# Substitutions in a minibinder against ApaG

The target is protein ApaG from Pseudomonadota.

Target sequence: MAQPRFDCSVRVQYLEDRSEPPDGPYAFSYTVTVRNTGDIAAQLVARHWIVTDAQGQVEEVRGLAVVGHQPLLAPGESFEYTSWTMIATPFGRMRGTFFCMTEDAHAFEAPVPEFALVSPGQLH

Starting binder sequence: SDEEVEEELKELIEKIFEEMVESKDVNKGFEKLEKEFLKFVENKGSKLRRRLAKVFLEELNKLFEKLKEKLKKEAKTKEDKEKFHKLFYQ

Predicted starting complex, target first:
């Protein structure tokens, strides 16, 4: 019995040159690593992001699965991509879900654990 | 035949894509594509499902690139370009 699974992790970097403190926006790059920890080949189809700023404003972003590279990942393989987002406050949080599909068309989800978007430079 | 089923899938994908473009609701369009594809393959055997998954993703990639180019040309305001970024790159 096949058990599809992707594990996701993220690293974040503040983009000073694309940010406009103190009024915003505050830009961050994020690098997502997706690893097939299951036992069947599968690939990403779609993504769903939830971005929350420090004022409690929530934005949902649903994306087309074809942005970037989404190769078929065999068990044990990983894929990494970098993108960016902007929020109105110097702090926020982001979480998500990938909609995935095995090579024989069985759907599953891969959660992206919540991660912080933090600007280091509010002192100036 | 398997080729006839593949062509039926391509026609289904193209129809939903045209509806998505006309409605200007890309998110709902992709939700419909996913839902209809899974329904299309639910009663197929594993070998055919594998072929159809490949066809689905190939067609989706082709149509996605066409949509991306269309919306890029239509994005005129800063707000449009931010929405374009969120949809395609975020």
């Amino acid at each position: 019995m096949a058990q599809p699974r992707f594990d996701c992790s993220v690293r974040v970097q503040y983009l000073e040159d694309r940010s406009e403190p103190p009024d915003g926006p505050y830009a961050f790059s994020y690098t997502v690593t997706v690893r097939n920890t299951g036992d069947i080949a599968a690939q990403l189809v779609a993504r769903h992001w939830i971005v929350t700023d420090a004022q409690g404003q929530v934005e949902e972003v649903r994306g087309l699965a074809v942005v970037g590279h989404q190769p078929l990942l065999a068990p044990g393989e990983s894929f990494e991509y970098t993108s960016w987002t902007m929020i109105a406050t110097p702090f926020g949080r982001m979480r998500g879900t990938f909609f995935c599909m095995t090579e024989d068309a069985h759907a599953f989800e891969a959660p992206v654990p919540e991660f912080a978007l933090v600007s280091p430079g509010q002192l100036h | 035949s398997d080729e006839e089923v593949e062509e039926e899938l391509k026609e289904l994908i193209e129809k939903i894509f045209e509806e998505m473009v006309e409605s200007k609701d890309v998110n709902k369009g992709f939700e419909k594509l996913e839902k209809e594809f899974l329904k299309f393959v639910e009663n197929k055997g594993s070998k055919l499902r594998r072929r159809l998954a490949k066809v689905f993703l190939e067609e989706l990639n082709k149509l996605f690139e066409k949509l991306k180019e269309k919306l890029k040309k239509e994005a005129k305001t800063k707000e449009d370009k931010e929405k374009f970024h969120k949809l395609f790159y975020q």

All structures and changes in binding here are computed, not measured.

## 1. E31->N + F56->L

The binder is altered by E31->N + F56->L, and its predicted grip on the target loosens. E31, on the binder's helix 2, forms a salt bridge with target R62, whereas the shorter, neutral asparagine finds no lasting partner. On helix 3, F56 grazes target V45 and M101, and the leucine settles against target A105 instead. Nearby, binder R49 loses its hydrogen bonds to the backbone of target D104 and A105, and binder R50 its salt bridge to target E103. Either substitution could be responsible. The starting design remains the baseline.

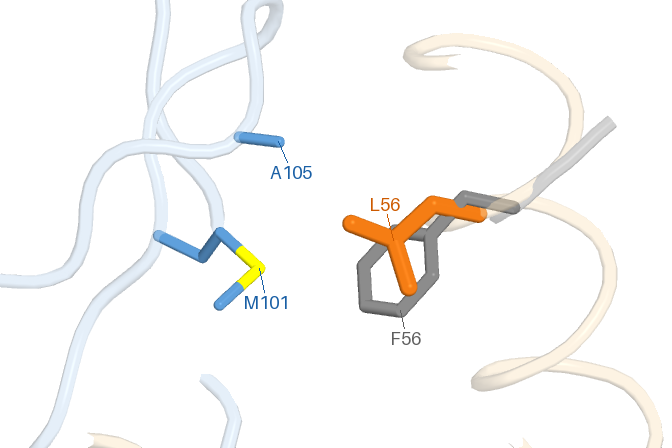
F56->L beside target M101 and A105, with the old binder laid onto the new pose, the old side chain gray, the new one orange and target residues blue. In every panel, a dashed line is a polar contact in that particular model; the description keeps to bonds found in a majority of the models.

## 2. F56->I

After F56->I, the modelled interface is plausibly less stable. Isoleucine keeps a glancing contact with target M101 but no longer reaches V45. Binder L38 also leaves target A107, and binder R49 lets go of target D104. Both variants that remove the ring disturb R49, so I suspect F56 helps position its neighbours despite touching the target so lightly. The baseline keeps F56.

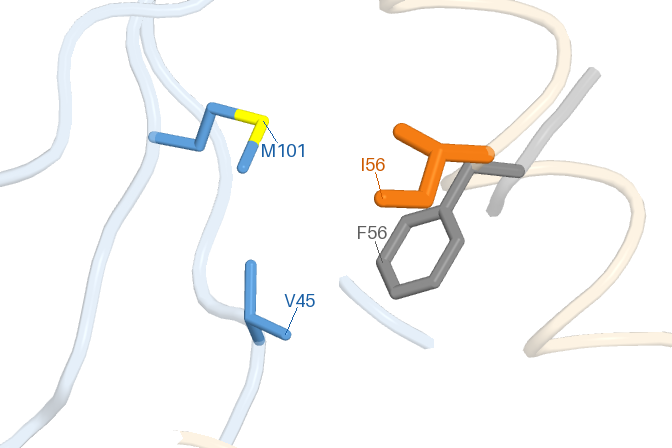
F56->I with target V45 and M101.

## 3. L60->P

Under L60->P, the interface is predicted to weaken. Binder L60, in helix 3, has no persistent target contact, while the proline rests against target L64. Binder N27 gains hydrogen bonds to the target backbone, but binder F37, R49 and R50 lose packing along target E103 to A105. Proline lacks the amide hydrogen a helix relies on, so it probably distorts helix 3 and shifts how the binder sits. It is not carried forward.

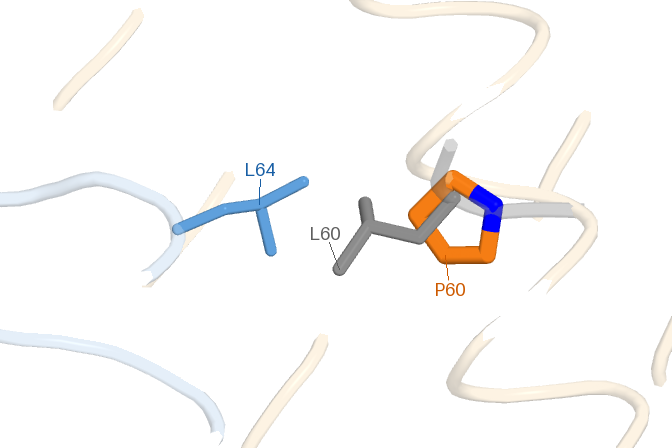
L60->P near target L64, with the old binder superposed on the new pose.

## 4. Q90->D

Adding Q90->D should leave predicted binding about the same. The binder's terminal glutamine hydrogen-bonds through its backbone to target Y30, R47 and W49, and through its side chain to target T85. Aspartate keeps the backbone bond to R47 and the packing against target V61, and bonds to Y30 with its side chain. The links to target W49 and T85 go, as does the bond from binder H85 to target W84. The tail seems able to rearrange at little cost, and the baseline is unchanged.

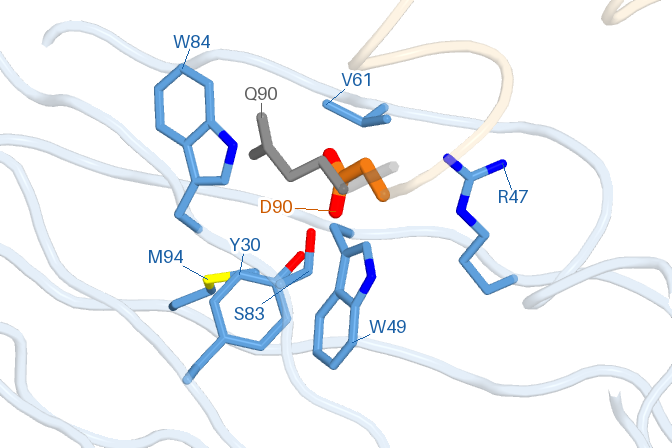
Q90->D among target Y30, R47, W49, V61, S83, W84 and M94.

## 5. S46->K + R49->W

With S46->K + R49->W, the binder is computed to bind far more weakly than the baseline. Both positions lie in helix 3. S46 only brushes target D104, but R49 hydrogen-bonds to target H106 and to the backbone of D104 and A105. The variant cannot be placed reliably on the target, so there are no new contacts to read. Tryptophan could hardly reproduce arginine's spread of hydrogen-bond donors, although the lysine may contribute too. Neither is kept.

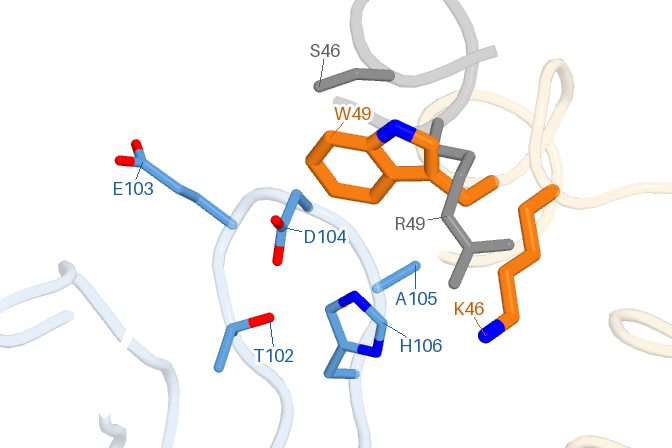
S46->K + R49->W with target T102, E103, D104, A105 and H106.

## 6. L60->F

L60->F likely makes the binder neither tighter nor looser than the baseline, by prediction. The larger ring reaches from helix 3 to target L64 and Q70, where leucine has no steady contact. Meanwhile, binder E31 loses its salt bridge to target R62, and binder R49 its packing against target D104 and A105. The gains and losses may simply cancel. The baseline keeps its leucine.

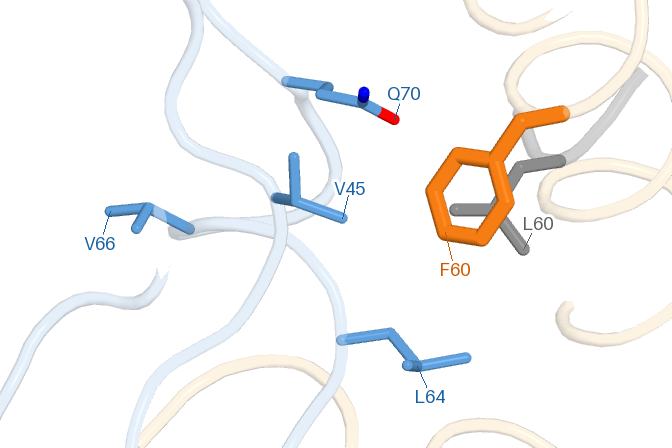
L60->F with target V45, L64, V66 and Q70.

## 7. F30->I

The binder is altered by F30->I, and its predicted grip tightens greatly. The phenylalanine on helix 2 leans on target L64, whereas isoleucine lies against target R62 and G63. Binder N27 gains hydrogen bonds to the backbone of target E60 and R62, and binder S46 bonds to target D104, though binder Q90 slips off target V61. My reading is that the smaller side chain lets helix 2 sit closer to this strand, where the glycine leaves a flat surface. This variant becomes the baseline.

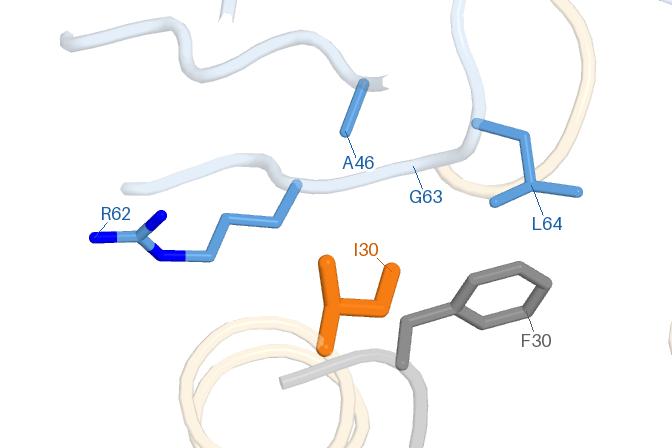
F30->I with target A46, R62, G63 and L64.

## 8. N61->V

After N61->V, the modelled interface is plausibly as stable as before. The asparagine on the binder's helix 3 hydrogen-bonds to target Q70, while valine only skims target L64 and Q70. That bond appears to be worth little, perhaps because water can satisfy both amides just as well. The baseline retains N61.

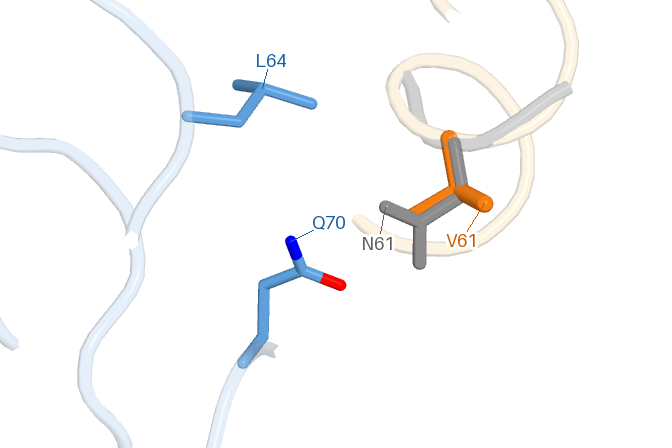
N61->V beside target L64 and Q70.

## 9. R50->H + F64->V

Under R50->H + F64->V, the interface is expected to become much weaker. Both substitutions are in helix 3. Histidine still lies against target E103 and D104 but, being shorter and mostly neutral, lacks arginine's salt bridge to E103. Valine still meets target L64, with less hydrophobic surface to offer than phenylalanine. Some packing is gained elsewhere, but the hydrogen bonds that binder N27 and S46 acquired in variant 7 disappear. The cost cannot be assigned to either substitution alone, and both are dropped.

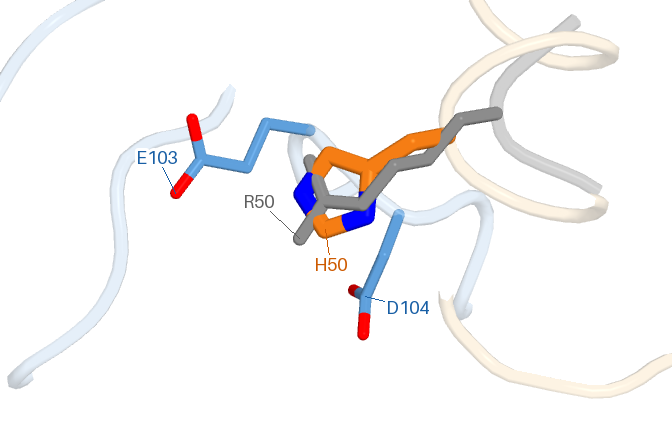
R50->H with target E103 and D104.

## 10. L87->D

Adding L87->D should make no real difference to predicted binding. In the baseline, this helix 4 residue hydrogen-bonds to target R47 through its backbone, and aspartate does the same, which may explain why so drastic a chemical change is tolerated. Binder R50 also loses its salt bridge to target E103 here, a caution against blaming variant 9 on that bridge alone. The baseline stands.

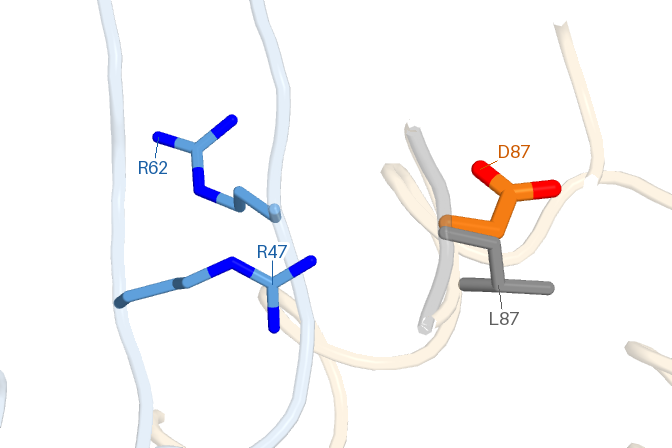
L87->D with target R47 and R62.

## 11. N27->K

With N27->K, the binder is predicted to bind more weakly than the baseline. The asparagine on helix 2 hydrogen-bonds to the backbone of target E60 and R62. Lysine trades those bonds for a salt bridge with the E60 side chain, while binder S46 and Y89 lose contact with target D104 and V67, respectively. A short amide that both donates and accepts probably holds a strand's backbone better than a flexible charge pair can. N27 stays.

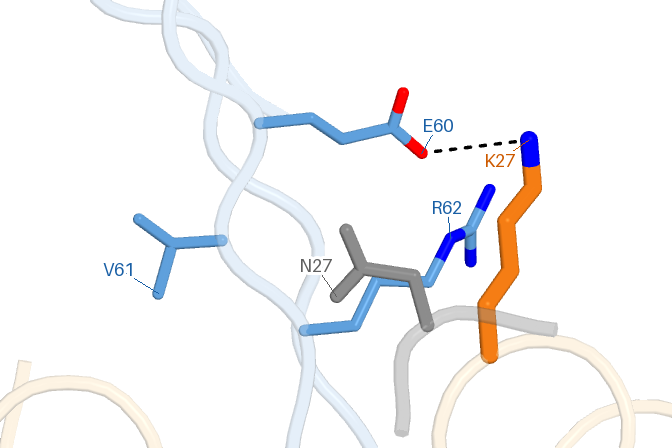
N27->K alongside target E60, V61 and R62.

## 12. V26->I + Y89->F

V26->I + Y89->F likely leaves the computed affinity level with the baseline. On helix 2, valine and isoleucine alike only graze target R62. On helix 4, phenylalanine preserves tyrosine's contact with target V67 and its backbone hydrogen bond to target S83, so the hydroxyl appears dispensable. Neither substitution is adopted.

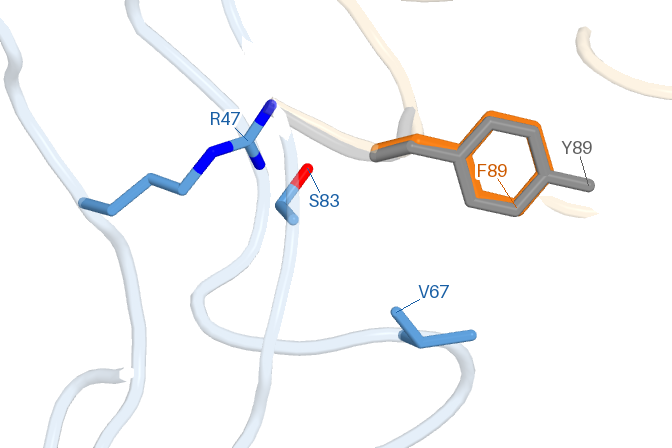
Y89->F with target R47, V67 and S83.

## 13. A53->R + L87->I

The binder is altered by A53->R + L87->I, and its modelled grip tightens. The small alanine on helix 3 scarcely reaches target M101, E103 and A105. Arginine lies along M101 and E103 and hydrogen-bonds to target Q43 and the E103 backbone. On helix 4, isoleucine keeps the backbone bond to target R47. Binder N61 also gains a bond to the backbone of target G68, while binder L57 leaves M101. The arginine's new contacts offer a plausible explanation, but neither substitution is tested alone. Both enter the baseline.

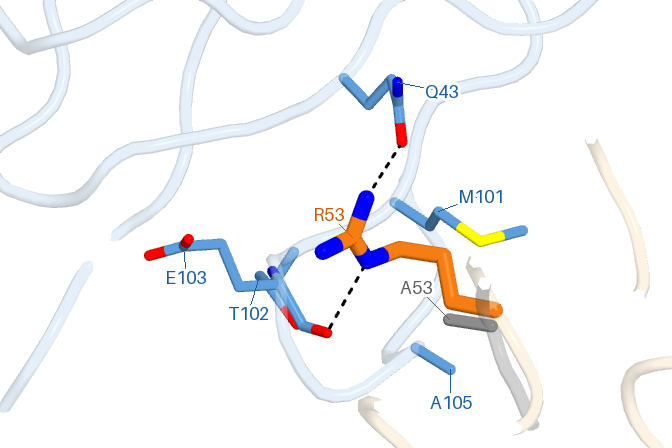
A53->R among target Q43, M101, T102, E103 and A105.

## 14. E34->I + F64->E

After E34->I + F64->E, the predicted interface is plausibly less stable. On helix 2, isoleucine keeps the glutamate's contact with target F99 but cannot form its salt bridge to target R62. On helix 3, phenylalanine covers target L64 and V67, whereas glutamate reaches only L64 and brings a charge to a hydrophobic patch. Either change could be costly, and neither is carried forward.

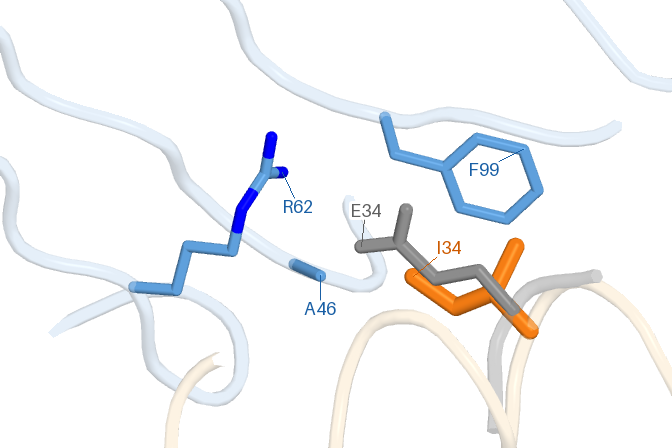
E34->I with target A46, R62 and F99.

## 15. F64->W

Under F64->W, the interface is expected to become neither stronger nor weaker. The indole on helix 3 lies over target G63 and L64 instead of L64 and V67, and binder L57 and N61 lose contact with target Q70 and G68, respectively. The broader ring may make up for those losses. The baseline keeps F64.

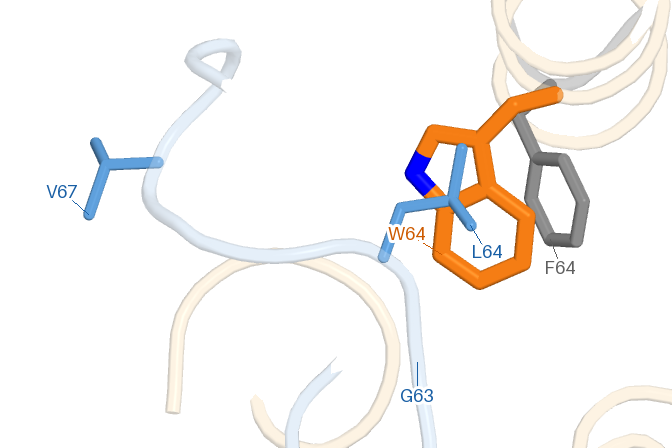
F64->W with target G63, L64 and V67.

## 16. R50->N + L57->H

Adding R50->N + L57->H should make predicted binding far weaker. Both positions are on helix 3. Asparagine still touches target E103 but gives up arginine's salt bridge there and its contact with target D104. Leucine nestles among target Q43, V45 and Q70, whereas histidine hydrogen-bonds to the glutamines and abandons V45. Binder E34 also loses its salt bridge to target R62. The new hydrogen bonds apparently fail to repay the lost charge and hydrophobic packing, though the substitutions' effects cannot be separated. Neither is kept.

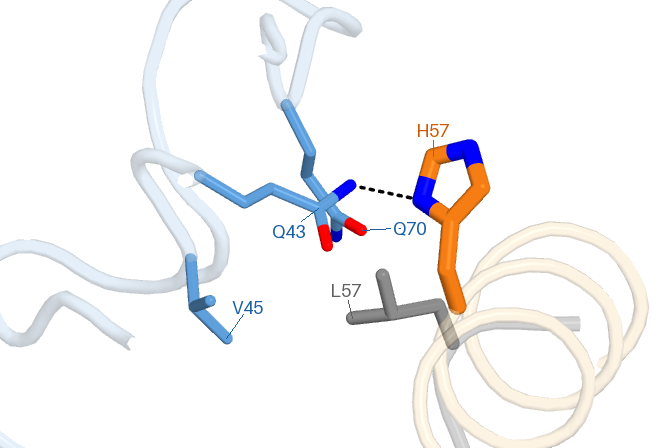
L57->H with target Q43, V45 and Q70.

## The best design and what ApaG favors

The best design is variant 13, which carries F30->I + A53->R + L87->I relative to the start. It is predicted to bind far better than the starting binder, and its interface is modelled with confidence.

Final binder sequence: SDEEVEEELKELIEKIFEEMVESKDVNKGIEKLEKEFLKFVENKGSKLRRRLRKVFLEELNKLFEKLKEKLKKEAKTKEDKEKFHKIFYQ

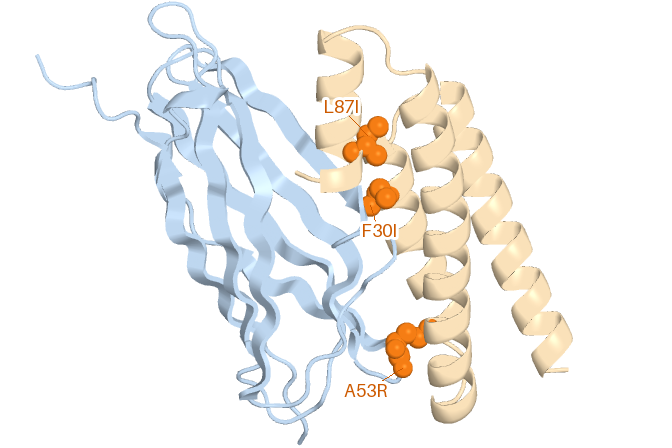
The whole final complex, with the target pale blue, the binder pale orange and the side chains that differ from the start as orange spheres.

On the binder's helix 2, the predictions favor a close fit to the target strand from E60 to L64. Isoleucine rather than phenylalanine at binder position 30 is the clearest single gain, and asparagine at 27 suits the strand's backbone better than lysine. Binder E31 and E34 pair with target R62, although neither is tested alone.

On helix 3, they favor arginines at binder positions 49, 50 and 53, facing target E103 to H106, with leucine at 57 against target V45 and an aromatic ring at 64 over target L64. These preferences rest largely on paired substitutions, so they are less certain individually. Helix 4 and the tail make many of their hydrogen bonds through the backbone, and binder positions 87, 89 and 90 tolerate the changes tried, as do 26 and 61.

The predictions argue against proline within helix 3, against shrinking binder F56, and against combinations that remove the arginines facing the target's acidic loop or put polar residues at binder positions 57 and 64.